Target: AB hydrolase-1 domain-containing protein

Target sequence: MTTGEIELSAGTVAYRDTGGDGPVLVLLHGLMMDASLWDETITELAADHRCVAPTLPLGAHRHGMRADADLSLPGVARLVAEFLDRLDLRDVVLVGNDTGGALVQLMMVDGAARVAGVVLVSCDAFDNFPPGLTGRTLVLSGRLPPRLFGMFMQQMRLRPLRRTPVAFGWLTLRGDAATARWIRPVLERPEIRRDAVRTLRAAAADTGLLLAAAERLPRFDRPALVVWARGDRVMPPEHGRRLAALLPRGRLVEIDDSYTLVPLDRPTELARAIREFTRSSAAT

Starting minibinder sequence: MSDDEKEIKKLEFKVGTLLFKYIADVAINGGDIDPFEDFVESVEDEDDKEYLKKLRDYLIDYFSR

The predicted pose of the binder on its target:
Amino acid sequence: MTTGEIELSAGTVAYRDTGGDGPVLVLLHGLMMDASLWDETITELAADHRCVAPTLPLGAHRHGMRADADLSLPGVARLVAEFLDRLDLRDVVLVGNDTGGALVQLMMVDGAARVAGVVLVSCDAFDNFPPGLTGRTLVLSGRLPPRLFGMFMQQMRLRPLRRTPVAFGWLTLRGDAATARWIRPVLERPEIRRDAVRTLRAAAADTGLLLAAAERLPRFDRPALVVWARGDRVMPPEHGRRLAALLPRGRLVEIDDSYTLVPLDRPTELARAIREFTRSSAAT
Amino acid sequence: MSDDEKEIKKLEFKVGTLLFKYIADVAINGGDIDPFEDFVESVEDEDDKEYLKKLRDYLIDYFSR
């Protein structure tokens, strides 16, 4: 597995790439996370898949973006499309979890030339954007100036506060180490605080984004897998059922003993579902 | 670290704690979407409140009016 960096229109993006000749998975994380969300899932899949996981400018990234970059979710979705072009990735299965699933939905309705299929893992959908109590808290904190946003985020160093439902507590059962790492860029770097606030303010300004996307999702006539944590308290499980039913070639897998961040809570179960999906999709 | 730098970090941490409490309350109860103004009014300690009023004036220039 290689780690690399690539200069895109918005700035430098770091990524992981396992290489190899198997089906190509592009794995998208959500707000306040990085590509390490996928590490255990990648370990399970790398033997027979090429796994590519960019760290997108969603608040835990390492390089500040250009001041004129569009850091709205549609802007980040276009950055993902640019990333696919620059690496010349073809017949990609896009995998998204949390707000990374929102990015997949935006690409499903616009700019999907390189996409052969999708996996939506417990994610924002319909009118649940920003999602639940966690999303509302984050968007409210994004109204703060970046310095005060940083002071707010300093509280996440304290594990009990990080584990509250308004923070990461309803996103993951197991992710204390990962969530502690993911907050460090906004705590340490002014440029990352500024980027995070830009993205959060853009999200707050467009709460109808995924309702609009949902009107067009039935046009996506390619294989689609929906994987949902049955116990998800941030992303309602009925939204997973609705997404699967809405998609012409949608399939649903529900996972027990997980919150939203299935790659952290149940990586082996997620990897199994993805492998079964890529094998069956290749037969069609 | 100087004594002044230590005092600034203590205040910043205290401000962060109060911000967290206030924003969590707003998110849970669906309250006012202008969290800094309501945060300042919710602060019980008068010295902390005075500090935050000075920050409010600074933030008006930075945050949308």

All structures and effects on binding were predicted by computation, and none was measured.

## Candidate 1: D34->E

The swap lengthened binder D34 in helix 2, whose contacts were unknown because the starting design could not be placed reliably. As a result, predicted affinity was gained, and E34 was kept. It made no consistent contact with the target, so the contacts did not explain the gain.

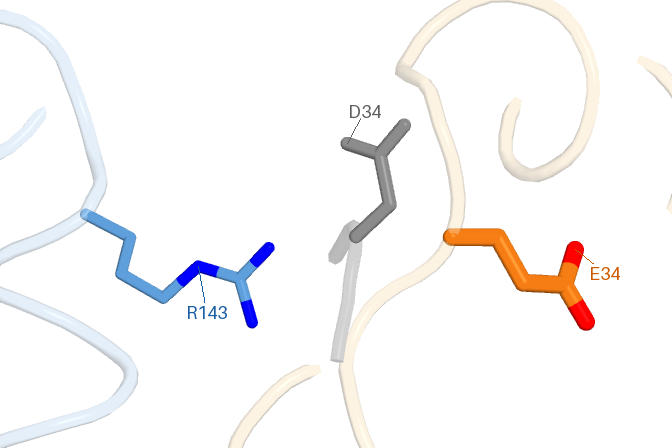
D34->E, with the old side chain in gray, the new one in orange and target R143 in blue. These views use one predicted model apiece and draw its polar contacts as dashes; the text follows the consensus of the predictions, so the two can differ.

## Candidate 2: A24->R/V26->L

In binder helix 1, A24 rested against target V166, and V26 against target L140. Compared with the best design so far, this variant was predicted to bind tighter, and both swaps were carried forward. R24 still met V166, while L26 only grazed L140. Binder I23 lost contact with target L144, and binder I28 with V166. These changes did not account for the gain, and neither swap could be credited alone.

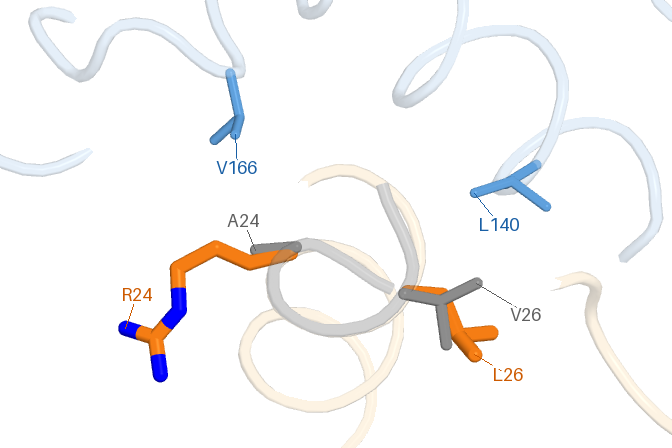
A24->R/V26->L with target L140 and V166.

## Candidate 3: E12->L

Binder E12, in helix 1, formed a salt bridge with target R147 and lay against M151. The binder bearing leucine here was predicted to stick far worse than the best design so far. It had no reliable placement, probably because leucine cannot pair with the arginine's charge.

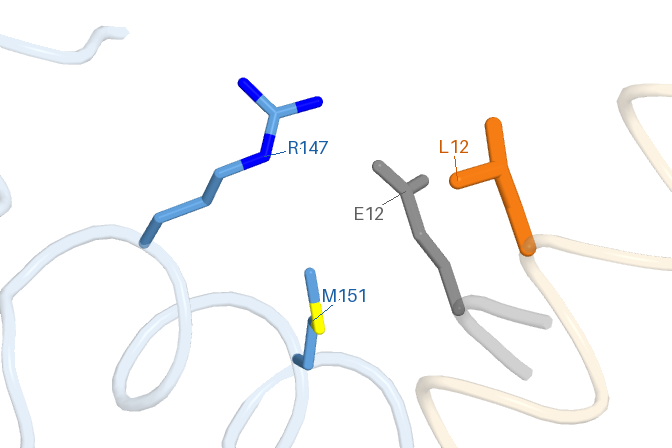
E12->L superimposed on the earlier design's pose, with target R147 and M151.

## Candidate 4: F20->R

Binder F20, in helix 1, sat among target F152, Q155, M156, L161 and V166. With arginine in its place, much predicted affinity was lost. No dependable complex emerged, suggesting that a charged side chain suited this largely nonpolar patch poorly.

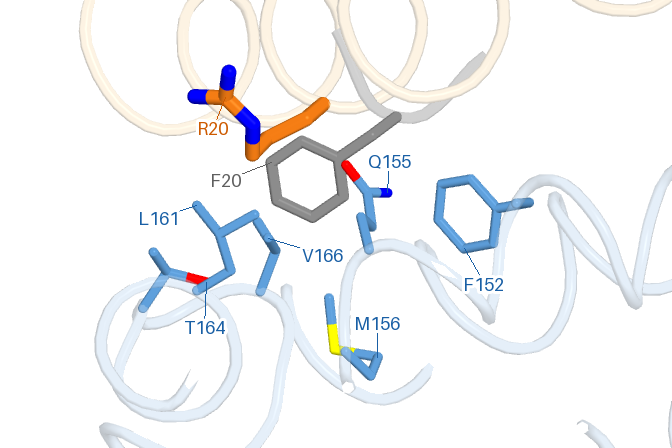
F20->R with target F152, Q155, M156, L161, T164 and V166.

## Candidate 5: F20->L/I23->R

Two helix 1 residues changed: F20, in the patch around target M156, and I23, which touched target T137, L140, S141 and F152. Against the best design so far, modelled binding was far weaker. The binder's position became uncertain. A smaller side chain at 20 or a buried charge at 23 could have been responsible.

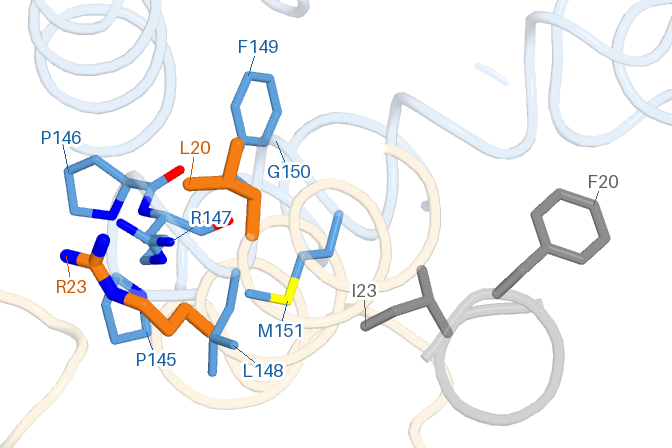
F20->L/I23->R superimposed on the earlier design's pose, with target residues P145 through M151.

## Candidate 6: E12->M

Methionine replaced the binder glutamate that paired with target R147 and touched M151. This binder was expected to hold the target far less well than the best design so far. Its binding mode was unresolved. Methionine has similar reach to glutamate, which pointed to the missing charge as the cause.

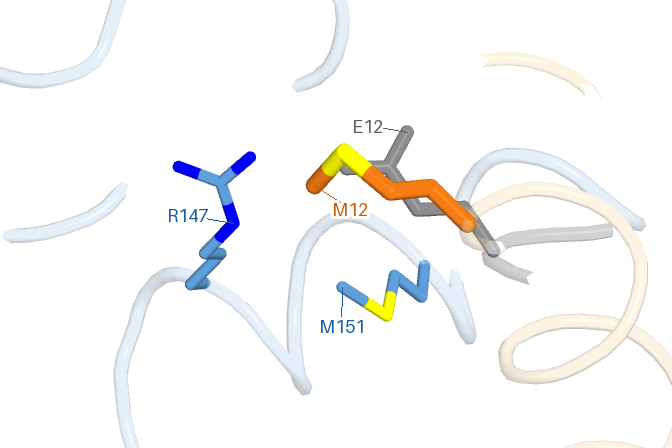
E12->M overlaid on the earlier design's pose, with target R147 and M151.

## Candidate 7: I23->A

The swap shortened binder I23, which contacted target T137, L140, S141 and F152. Predicted affinity fell sharply as a result. The variant could not be positioned with confidence, plausibly because alanine's methyl group left the space between these residues unfilled.

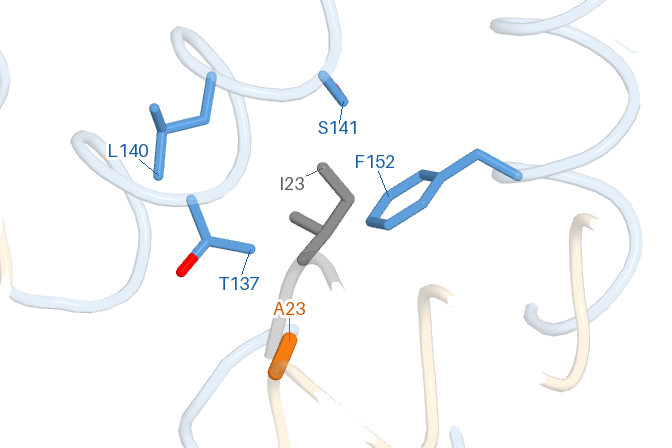
I23->A with target T137, L140, S141 and F152.

## Candidate 8: F20->N

Asparagine replaced the binder ring lying against target F152, Q155, M156, L161 and V166. Relative to the best design so far, the variant was computed to bind far more weakly. No trustworthy arrangement was found. A small polar amide probably could not replace the ring's broad hydrophobic surface.

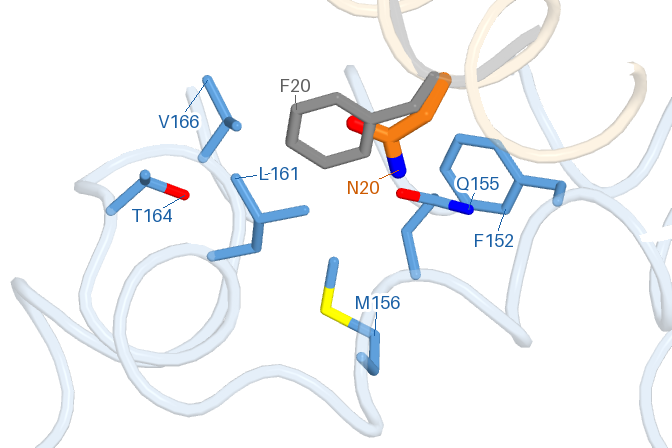
F20->N with target F152, Q155, M156, L161, T164 and V166.

## Candidate 9: I33->F

Binder I33, in helix 2, leaned on target R143 and L144. The binder bearing phenylalanine was predicted to stick about as well as the best design so far, and the swap was not kept. F33 touched the same residues, and binder I23 regained contact with L144. The site apparently had room for either hydrophobic side chain.

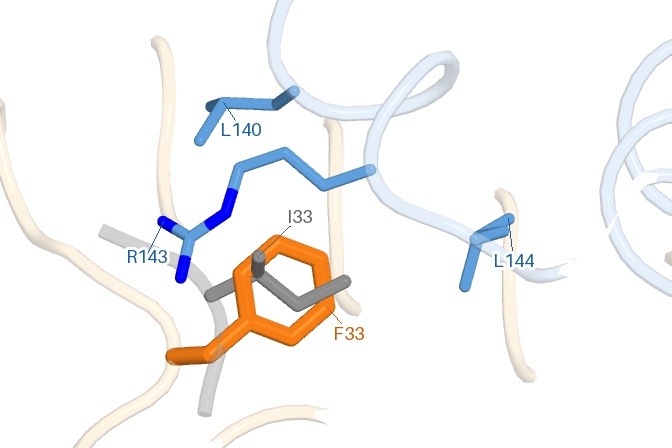
I33->F with target L140, R143 and L144.

## Candidate 10: L19->Q

Binder L19, in helix 1, nestled against target L144 and L148. The swap to glutamine cost a large share of predicted affinity. The modelled complex was unreliable, likely because a polar amide is costly to bury against leucines that offer its side chain no hydrogen bonds.

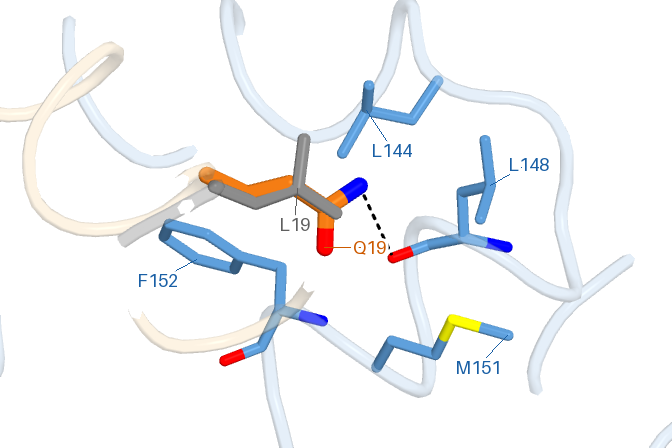
L19->Q with target L144, L148, M151 and F152.

## Candidate 11: G16->Y/L55->W

Binder G16, in helix 1, lightly brushed target M151, F152 and Q155, while L55, in helix 3, contacted M151. Versus the best design so far, predicted binding was far weaker. New contacts could not be assigned. Either large ring might have crowded the region around M151, but their effects were not separated.

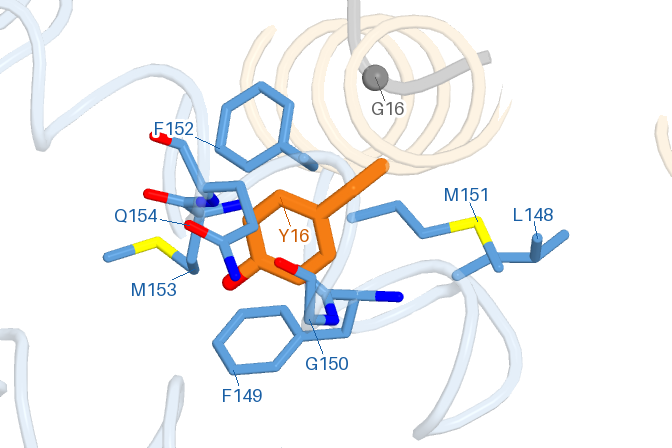
G16->Y overlaid on the earlier design's pose, with target residues L148 through Q154.

## Candidate 12: G16->M

Here only binder G16 changed, next to target M151, F152 and Q155. The binder carrying methionine was modelled as sticking far worse than the best design so far. It lacked a credible docking position, suggesting that glycine's lack of a side chain let helix 1 approach the target closely.

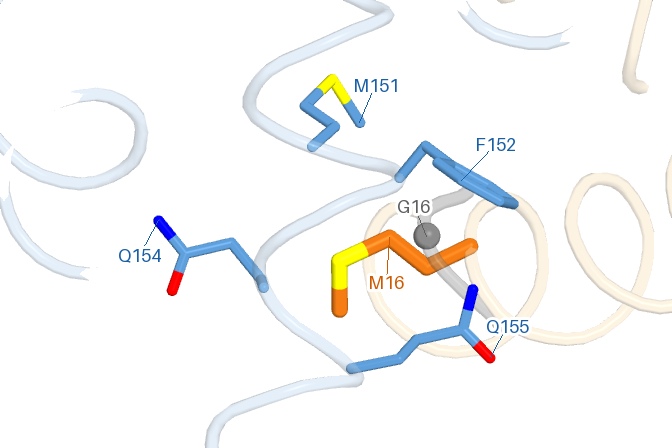
G16->M with target M151, F152, Q154 and Q155.

## Candidate 13: F13->K/G16->F

In binder helix 1, F13 grazed target Q155, and G16 skimmed M151, F152 and Q155. Together, the swaps caused a large loss of predicted affinity. The interface was left undefined. Crowding at 16 would fit the other variants there, although a contribution from K13 could not be excluded.

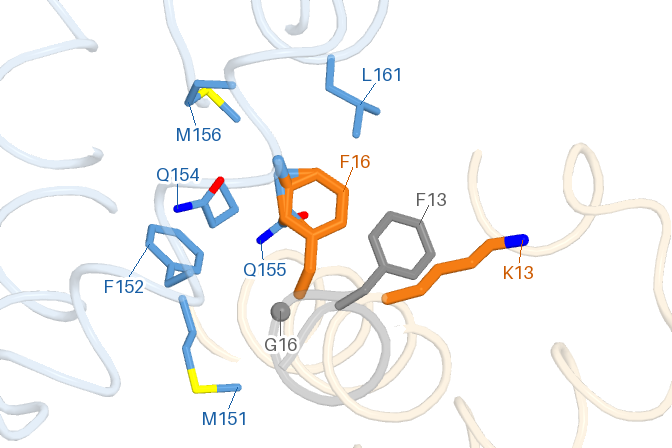
F13->K/G16->F with target M151, F152, Q154, Q155, M156 and L161.

## Candidate 14: E12->M/F36->L

Binder E12 bridged to target R147 and touched M151, while F36, in helix 2, lay on target L148. Set against the best design so far, the variant was expected to bind far more weakly. Its placement was uncertain. E12->M alone had already produced such a loss, so the effect of F36->L remained unknown.

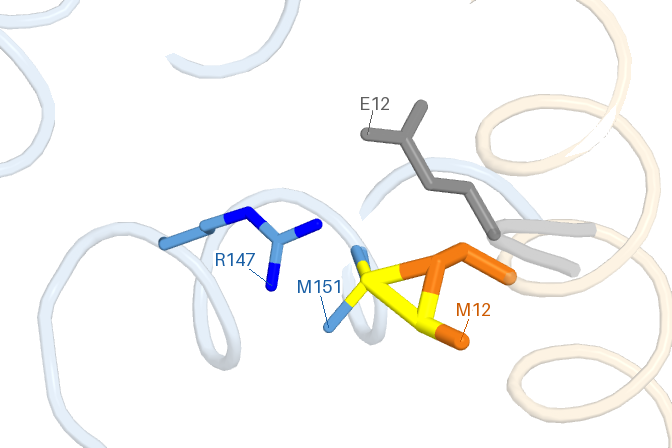
E12->M with target R147 and M151.

## Candidate 15: F63->Y

Binder F63, in helix 3, made only glancing contact with target R147. The tyrosine-bearing binder was predicted to hold on about as well as the best design so far, and F63 was retained. Y63 had no persistent target contact, so the added hydroxyl probably lay too far out to matter.

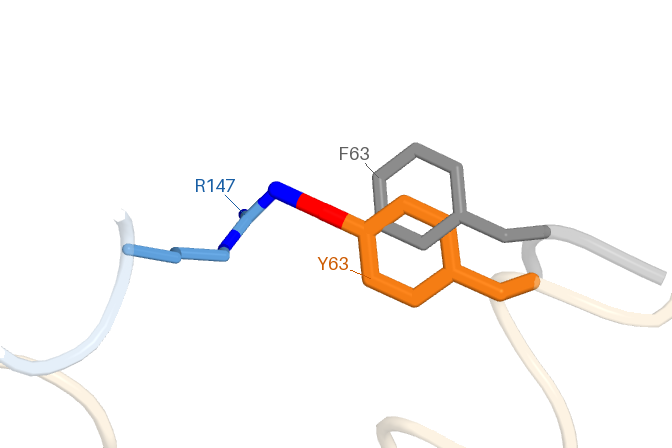
F63->Y with target R147.

## Candidate 16: E37->L

Binder E37, in helix 2, had no stable contact with the target. As a result of the swap to leucine, predicted affinity rose greatly, and L37 was kept.

L37 settled against target R143, and binder E34 formed a salt bridge with that arginine. Binder F36 gained contact with target L144, and binder V40 with target L148. In exchange, binder D32 lost its salt bridge to R143, and binder L19 and A27 lost contact with target L144 and R136, respectively. Leucine probably covered the arginine's aliphatic stem while E34 met its charged tip, seating helix 2 more snugly.

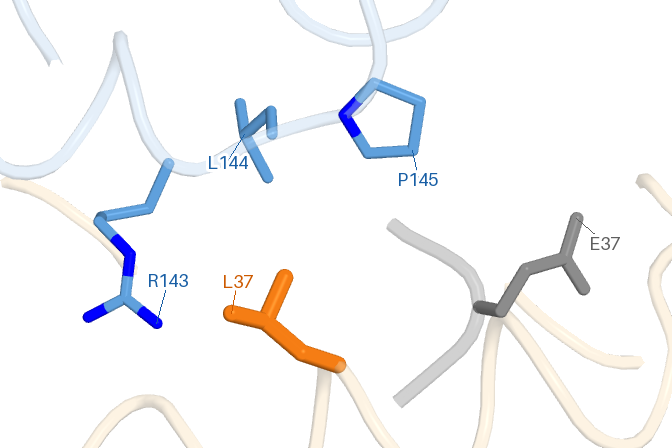
E37->L with the old binder superimposed on the new pose, beside target R143, L144 and P145.

## Candidate 17: L26->I/L52->M

Binder L26, in helix 1, just reached target L140, and L52, in helix 3, brushed target R147 and M151. The variant and the best design so far were predicted to bind about equally, so neither swap was adopted. Both new residues met those partners more fully, and binder I28 and V40 gained contact with target V166 and P145, respectively. However, binder F20, I23 and F36 lost target V166, T137 and L148, respectively, which may have offset the gains.

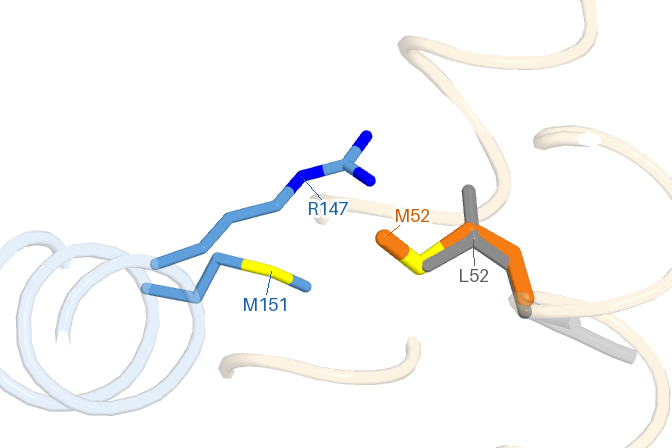
L52->M with target R147 and M151.

## Final design and target preferences

The overall best was candidate 16, carrying A24->R/V26->L/D34->E/E37->L. It was predicted to bind far better than the start, with a confidently modelled interface.

Final sequence: MSDDEKEIKKLEFKVGTLLFKYIRDLAINGGDIEPFLDFVESVEDEDDKEYLKKLRDYLIDYFSR

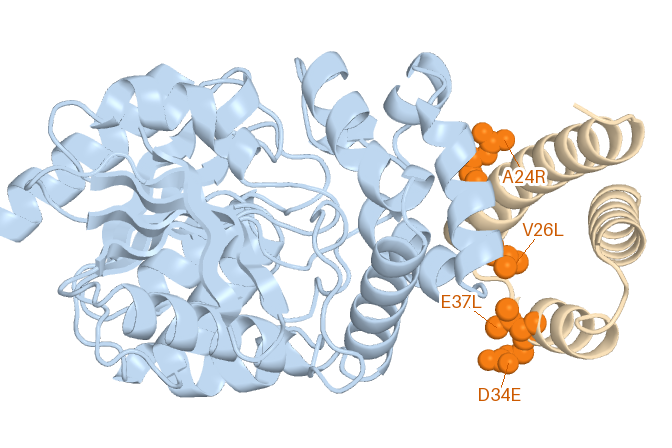
The final complex, with the target in pale blue, the binder in pale orange and side chains differing from the start as orange spheres.

The predictions favored a hydrophobic face on binder helix 1 against this mostly helical site. That meant an aromatic ring at 20 for the patch around target F152 and M156, a bulky aliphatic residue at 23 for target L140 and F152, and leucine at 19 for target L148. Glycine at 16 appeared to allow close approach, and binder T17 hydrogen-bonded to target Q155. On helix 2, position 33 accepted isoleucine or phenylalanine, and leucine was strongly preferred to glutamate at 37. Binder F36, V40 and L55 also covered target L148, though none was tested alone.

Acidic binder residues complemented the target's arginines: E12 and the untested D48 paired with R147, and E34 with R143. The predictions favored keeping the charge at 12 and avoiding bulk at 16, polar side chains at 19 or 20, and truncation at 23.